Biochemist: The target is a family 3 O-methyltransferase from the Terrabacteria group: MKARSDALLKPAQARYLEGLLPERDPVARAIEAHARAHGVPIVDPEVGVFLYIAARSAGVRRALEIGTATGYSALWIARALPPEGRLVTIDIDPERQAFARERWQEAGVSERVETRLGPALEVLPTLQGPFDLLFIDAVKQEYRAYLERALPLLQPGAVVLADNVLWKGRIAEGRRDAETEALRAFNAFVTRHPRLTALLLPIGDGLLYAIVH

The starting antibody Fv, numbered sequentially along each chain, is: VH: DVQLQESGPSLVKPSQTLSLTCSVTGDSITRNLWSWIRKFPGNRLEYMGYVAYDGKTRYNPSLKSRISITRDTSKNQYYLDLNSVTTEDTATYYCANFSLNYWGQGTLVTVSA VL: DIVLTQSPATLSVTPGNSVSLSCRASQSVEVLLHWYQQKSHESPRLLIKAASTLESGIPSRFSGSGSGTDFTLSINSVETEDFGMYFCQQNFNRPKTFGGGTKLEIK

Backbone model:
Amino acid sequence: MKARSDALLKPAQARYLEGLLPERDPVARAIEAHARAHGVPIVDPEVGVFLYIAARSAGVRRALEIGTATGYSALWIARALPPEGRLVTIDIDPERQAFARERWQEAGVSERVETRLGPALEVLPTLQGPFDLLFIDAVKQEYRAYLERALPLLQPGAVVLADNVLWKGRIAEGRRDAETEALRAFNAFVTRHPRLTALLLPIGDGLLYAIVH
Amino acid sequence: DVQLQESGPSLVKPSQTLSLTCSVTGDSITRNLWSWIRKFPGNRLEYMGYVAYDGKTRYNPSLKSRISITRDTSKNQYYLDLNSVTTEDTATYYCANFSLNYWGQGTLVTVSA
Amino acid sequence: DIVLTQSPATLSVTPGNSVSLSCRASQSVEVLLHWYQQKSHESPRLLIKAASTLESGIPSRFSGSGSGTDFTLSINSVETEDFGMYFCQQNFNRPKTFGGGTKLEIK
Repeated sequence: MKARSDALLKPAQARYLEGLLPERDPVARAIEAHARAHGVPIVDPEVGVFLYIAARSAGVRRALEIGTATGYSALWIARALPPEGRLVTIDIDPERQAFARERWQEAGVSERVETRLGPALEVLPTLQGPFDLLFIDAVKQEYRAYLERALPLLQPGAVVLADNVLWKGRIAEGRRDAETEALRAFNAFVTRHPRLTALLLPIGDGLLYAIVH
Repeated sequence: DVQLQESGPSLVKPSQTLSLTCSVTGDSITRNLWSWIRKFPGNRLEYMGYVAYDGKTRYNPSLKSRISITRDTSKNQYYLDLNSVTTEDTATYYCANFSLNYWGQGTLVTVSA
Repeated sequence: DIVLTQSPATLSVTPGNSVSLSCRASQSVEVLLHWYQQKSHESPRLLIKAASTLESGIPSRFSGSGSGTDFTLSINSVETEDFGMYFCQQNFNRPKTFGGGTKLEIK
């Protein structure tokens, strides 16, 4: 049924769904335009909307993000938070975080976002929980390690999300590159983990959606 | 509240290095990104560059290899060095945070023989 | 570099009247355009961020509009404290660039 070779959705179906996405504010559109102009990766707009809905539905107050990039996903998560809510976002690149911080300031959410600079596996041990949302979107080979080190910081009922879990469809092919193999291992790990109830959603490039017990 | 203040000489001779200090209070310079901007006679503003959280820098290409921005985290200060100045470098120099919503008072530097 | 062209260079206005200042970008900056006021012997003051969002503490007689390449700062019922220089500034591409300014003066 979803095993058709030309994608999870036919092109017309994908365009139809894209046309129904909520109107994005001007700052979100500016990040999207910048990404197209400079070839920088961001989550698909539908994943951004999903992050907002998931965070609002779970009443998220303290979120953790691994992979700030240009600040697009953080913008969606930060908008879902109450005024006193906080997002901690980690990236190794100070220039990307500077661009992101400007966007958050323009969007009026900068006070809700705390940046941490450094390799995520070095930053995670310095954080204190509890967090009620985790979003993973950084080095693909490190996804399992991110989750393992972040899991003690998550409270029961926390939402876990990870982008790119289908990796352009490569997950289901015979590819043996390091990123594809690491994401296969991550997908098996999270779906078998005794503390998680997990589902891989076929939106964007595949999105992990899980709840911590 | 974050406050910034520039200090340094008001007169520099051509071919020398223009050196300025920005003193920051109300925040640690290791927690933000910090900028230098200058305003020429005739009201033209130029963004010169910044120093990031980890000490890395990014400069306006128009300044090529003449500019250096450094910091001293123990003094909570960051610095501008502009090499090989000419009279065209006469300007009011400002330090500011990266988002440009907190500025120093500005200091006029004249390049003259 | 993105060039910002402000017009007019000088705008004379009687207090109580309204004015509009123009900023045009050499390529799209989306909404990532900001407006600053600078009075004599003072530092620039942020008025409007992201084309139309008023900075905290700025009087509501200031407003901004536009996107892409054409932007406008409007001052409704100019007060004597509003005279000075106005600059636009873009954050879309590095390096950050400023417009040449508009001088708002009495008369």

Every structure and binding outcome here comes from computation rather than experiment.

Say whether light E30R raises predicted binding.

Structural biologist: It doesn't; it lowers it sharply. Light E30, in CDR-L1, rests against A30 and A33 on a target helix, and with arginine the model finds no reliable pose. Target R29 and R36 lie nearby, so a positive charge may be repelled there.

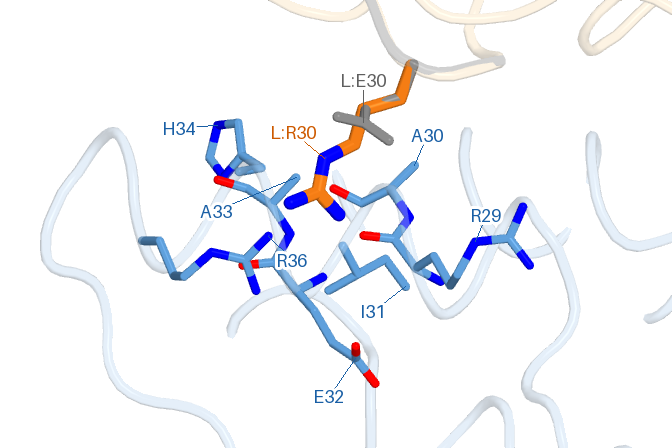
Light E30R overlaid on the parent's pose near target R29, A30, A33 and R36, with the old side chain gray, the new one orange and target residues blue. The close-ups each come from a single predicted structure, whose polar contacts are dashed; some don't hold up in repeat predictions, and the text doesn't count them.

Biochemist: Does the variant combining light E30R, L32K and K49S hold the target more tightly?

Structural biologist: Seemingly not; its predicted grip loosens greatly. Light L32 normally packs against target A30 and R103, while framework light K49 only grazes target Q105 and E106. The variant has no dependable pose. Lysine beside target R103 could be unfavorable, but light E30R already does comparable damage alone.

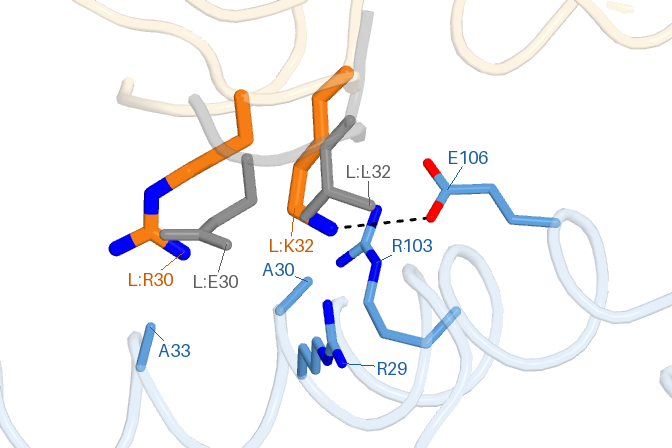
Light L32K and E30R with target R29, A30, A33, R103 and E106.

Biochemist: Would ordering heavy Y53S give me a better binder than I have now?

Structural biologist: Yes, a far better one by prediction, and it becomes the parent sequence. The CDR-H2 tyrosine lies against target P94 and L117, which serine only brushes. Meanwhile, light N91 gains a hydrogen bond to target E102. Removing the bulky ring may let the whole Fv settle more comfortably.

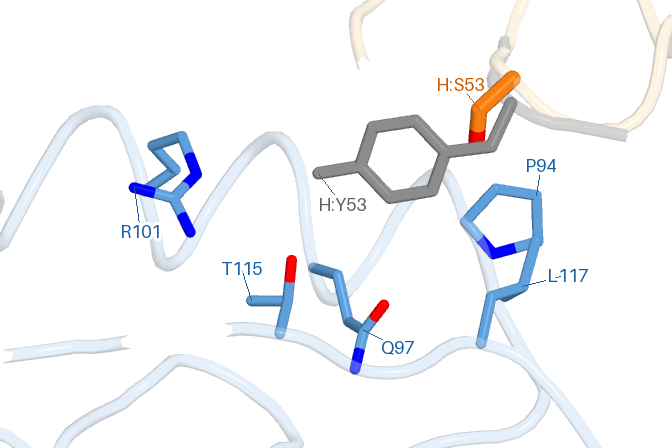
Heavy Y53S with target P94 and L117.

Biochemist: Say whether heavy R58Y with light N91H and R94Y raises predicted binding.

Structural biologist: It doesn't; it lowers it steeply. In the parent, both arginines form salt bridges with target E95, and light N91 in CDR-L3 hydrogen-bonds to target E102 and E106. The variant cannot be placed with confidence. Disturbing so many partners of an acidic surface is a plausible cause, though no single swap can be blamed.

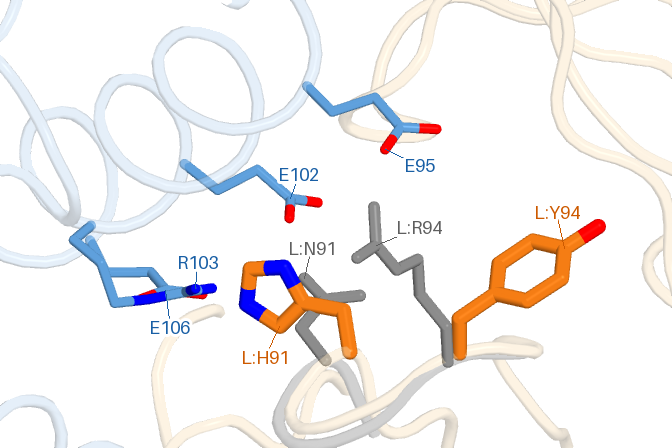
Light N91H and R94Y overlaid on the parent's pose near target E95, E102, R103 and E106.

Biochemist: Does the light V31T variant hold on more tightly?

Structural biologist: Seemingly not; its modelled grip is much weaker. This CDR-L1 valine packs against target P26, and threonine yields no convincing pose. The two are similar in shape, so I suspect that trading a methyl for a hydroxyl suits this nonpolar spot poorly.

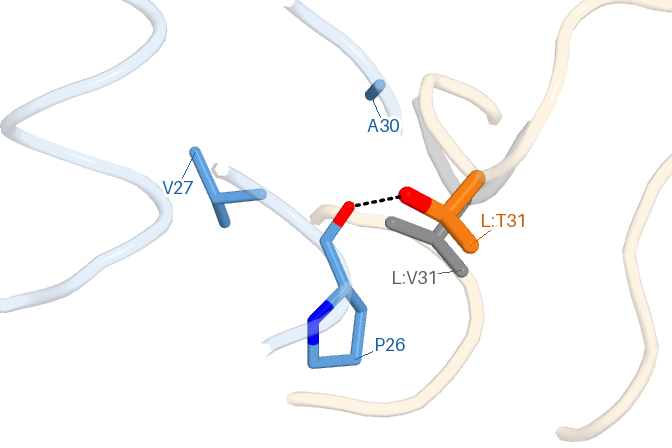
Light V31T with target P26, V27 and A30.

Biochemist: Would ordering light K49S alone give me a better binder?

Structural biologist: No, a much worse one is predicted. The lysine makes only glancing contact with target Q105, yet serine leaves the pose uncertain. That contact doesn't explain so large an effect, although losing a positive charge near the target's glutamates might matter.

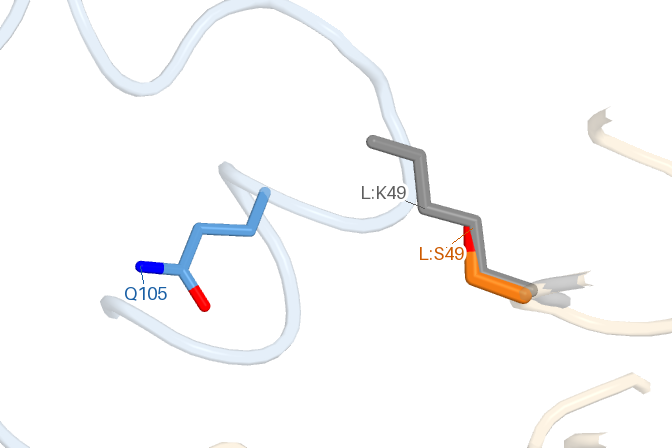
Light K49S overlaid on the parent's pose near target Q105.

Biochemist: Say whether light N91Y, F92S and K96Y together raise predicted binding.

Structural biologist: They don't; it falls a long way. These CDR-L3 residues all have jobs: light N91 bonds to target E102 and E106, light F92 packs against target A33 and H34, and light K96 pairs with target E102. No trustworthy pose remains. Stripping away a ring and a charge while crowding a polar site could each contribute.

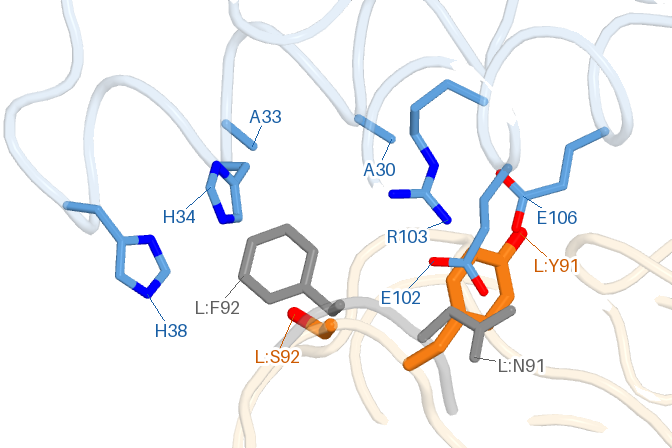
Light N91Y and F92S overlaid on the parent's pose near target A33, H34, E102 and E106.

Biochemist: Does the variant with heavy A52G, heavy S53R and light L32F grip more tightly?

Structural biologist: Seemingly not; its computed grip slackens drastically. Heavy A52 touches target P94, heavy S53 skims target P94 and L117, and light L32 sits against target A30 and R103. The model cannot settle on a placement for the variant. Restoring bulk at heavy 53 may undo the benefit of serine, but the effects aren't separable.

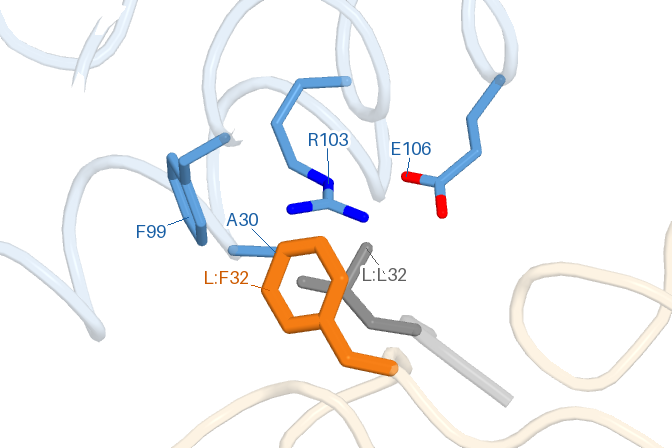
Light L32F with target A30, F99, R103 and E106.

Biochemist: Would ordering light A50L get me a better binder?

Structural biologist: No, the expectation is a far worse one. This CDR-L2 alanine lies directly against target E106, and leucine gives no reliable pose. There is probably too little room for a larger, greasy side chain beside that glutamate.

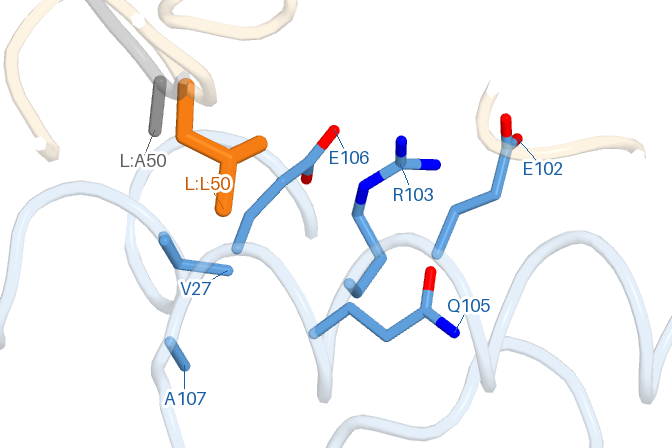
Light A50L overlaid on the parent's pose near target R103, Q105 and E106.

Biochemist: Say whether heavy D54Q with light L32F and R94K raises predicted binding.

Structural biologist: It doesn't; it lowers it greatly. The swaps alter heavy D54 against target P94, light L32 against target A30 and R103, and the salt bridge from light R94 to target E95. The resulting pose is unresolved. Light L32F has now appeared in two heavy losses, so its ring may fit badly, but neither variant isolates it.

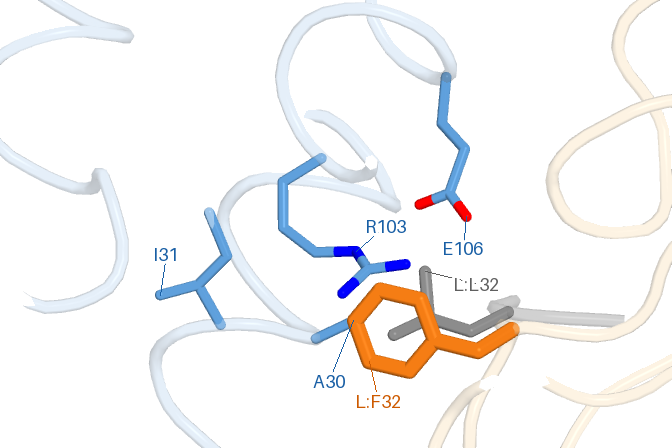
Light L32F with target A30, I31, R103 and E106.

Biochemist: Does the light N91L variant hold the target more tightly?

Structural biologist: Seemingly not; its predicted grip loosens severely. The asparagine hydrogen-bonds to target E102 and E106, whereas leucine produces no credible pose. Leucine is roughly the same size but cannot donate those bonds, which suggests that this site needs polarity.

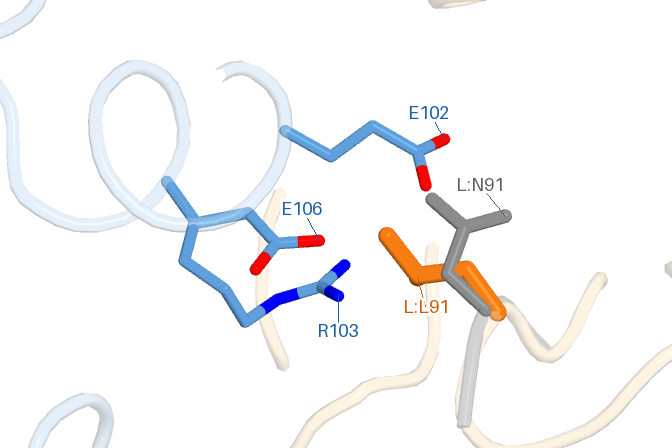
Light N91L overlaid on the parent's pose near target E102, R103 and E106.

Biochemist: Would ordering heavy D54N give me a better binder?

Structural biologist: Yes, a better one in the model, so it joins the parent sequence. Both side chains pack against target P94. Heavy R58 gains packing on target E95, while heavy A52 slips off target P94. The amide keeps the shape and removes a negative charge, which probably helps near target E95.

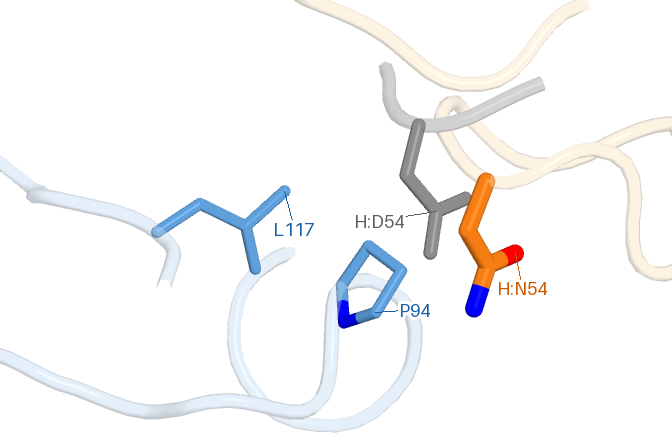
Heavy D54N with target P94 and L117.

Biochemist: Say whether heavy R31S raises predicted binding.

Structural biologist: It doesn't; it lowers it. Neither arginine nor serine at this CDR-H1 position touches the target consistently, so the contacts offer no explanation.

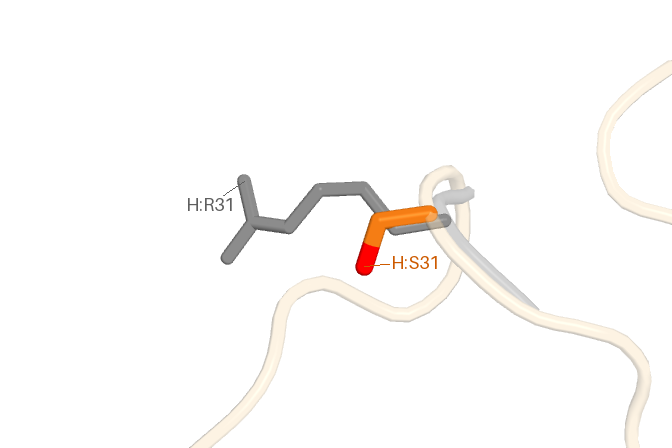
Heavy R31S, with no target residue close enough to be drawn.

Biochemist: Does the light K96R variant hang on more tightly?

Structural biologist: Seemingly not; its modelled grip weakens dramatically. The lysine forms a salt bridge with target E102, and arginine leaves no dependable pose despite keeping the charge. Its longer reach and broad, flat tip may not fit where the compact amine does.

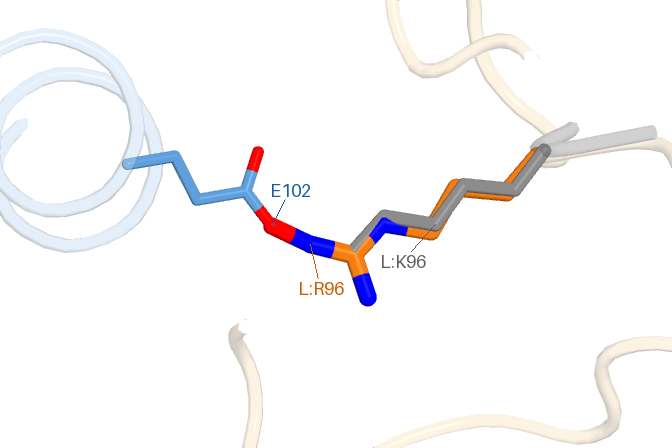
Light K96R with target E102.

Biochemist: Would ordering light V31M give me a better binder?

Structural biologist: No, a worse one by prediction. Methionine keeps valine's contacts with target P26 and V27 and also reaches target A30 and E106. Elsewhere, heavy A52, N54 and S99 gain contacts with target P94, L117 and E102, respectively. However, heavy R58 loses packing on target E95, and two hydrogen bonds disappear: heavy S99 to target Q105, and light H34 to target E106. The longer side chain may nudge the Fv away from its preferred polar contacts.

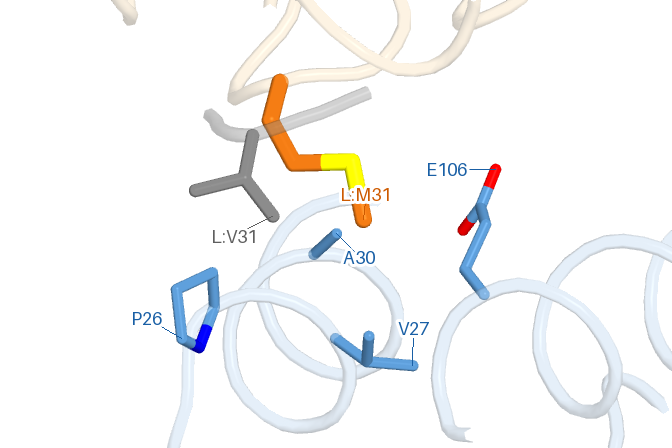
Light V31M with target P26, V27, A30 and E106.

Biochemist: Say whether heavy R31S and R58Y with light T53I raise predicted binding.

Structural biologist: They do, and all three enter the parent sequence. Heavy 31 still has no consistent contact, and light 53 in CDR-L2 only grazes target E106 with either side chain. Heavy 58 gives up its salt bridge and packing with target E95, and tyrosine makes no lasting replacement. The contacts don't account for the gain, and no swap earns individual credit. Heavy R31S was unfavorable alone, while heavy R58Y previously came with different companions.

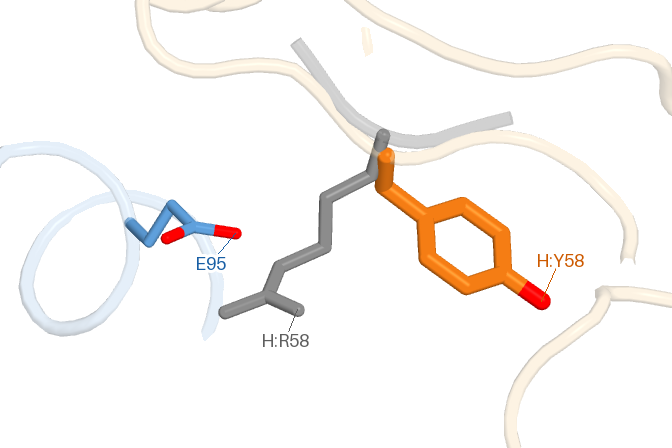
Heavy R58Y with target E95.

Biochemist: Does the variant with heavy Y58R, light E30Y and light N91D hold on more tightly?

Structural biologist: Seemingly not; its predicted grip loosens. Heavy R58 recovers its salt bridge with target E95, and light Y30 packs against target A30 and A33 as glutamate did. Light D91 trades hydrogen bonds to target E102 and E106 for a salt bridge with target R103, placing its negative charge close to target E102. Light H34 loses target E106, heavy S99 shifts from target Q105 to E102, and light L32 picks up target F99. Repulsion at light 91 is a plausible cause, though it isn't isolated.

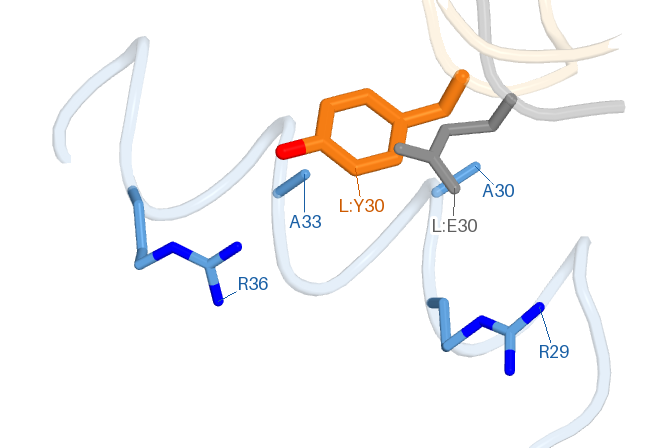
Light E30Y with target R29, A30, A33 and R36.

Biochemist: Which design comes out best overall?

Structural biologist: The one carrying heavy R31S, Y53S, D54N and R58Y with light T53I. It is predicted to bind far better than the start, with a confidently modelled interface: VH: DVQLQESGPSLVKPSQTLSLTCSVTGDSITSNLWSWIRKFPGNRLEYMGYVASNGKTYYNPSLKSRISITRDTSKNQYYLDLNSVTTEDTATYYCANFSLNYWGQGTLVTVSA VL: DIVLTQSPATLSVTPGNSVSLSCRASQSVEVLLHWYQQKSHESPRLLIKAASILESGIPSRFSGSGSGTDFTLSINSVETEDFGMYFCQQNFNRPKTFGGGTKLEIK

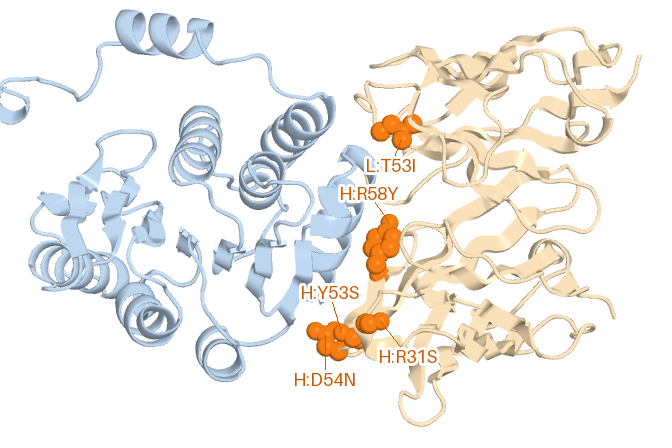
The whole final complex, with the target pale blue, the binder pale orange and side chains that differ from the start as orange spheres.

Biochemist: What does this target want from a binder?

Structural biologist: The predictions favor well-fitted hydrogen-bond donors and positive charges facing its acidic helix. Light N91 bonds to target E102 and E106, light K96 pairs with target E102, light H34 bonds to target E106, and heavy S99 to target Q105. Target E95 takes salt bridges from light R94 and heavy K56 and a hydrogen bond from heavy Y50, so heavy R58 appears dispensable.

Nonpolar packing surrounds this network. Heavy L33 and F98 cover target A98, light V31 meets target P26, and light L32 meets target A30 and R103. Light F92 rests on target A33 and H34, while light N93 adds a hydrogen bond to target H38. Beside target P94, the models prefer a small serine at heavy 53 and a neutral asparagine at heavy 54.

The predictions also favor keeping light K49 and argue against arginine at light 30 or 96, bulk at light 50, leucine at light 91, and a polar or longer side chain at light 31. Fit and chemistry appear to matter more here than added contact.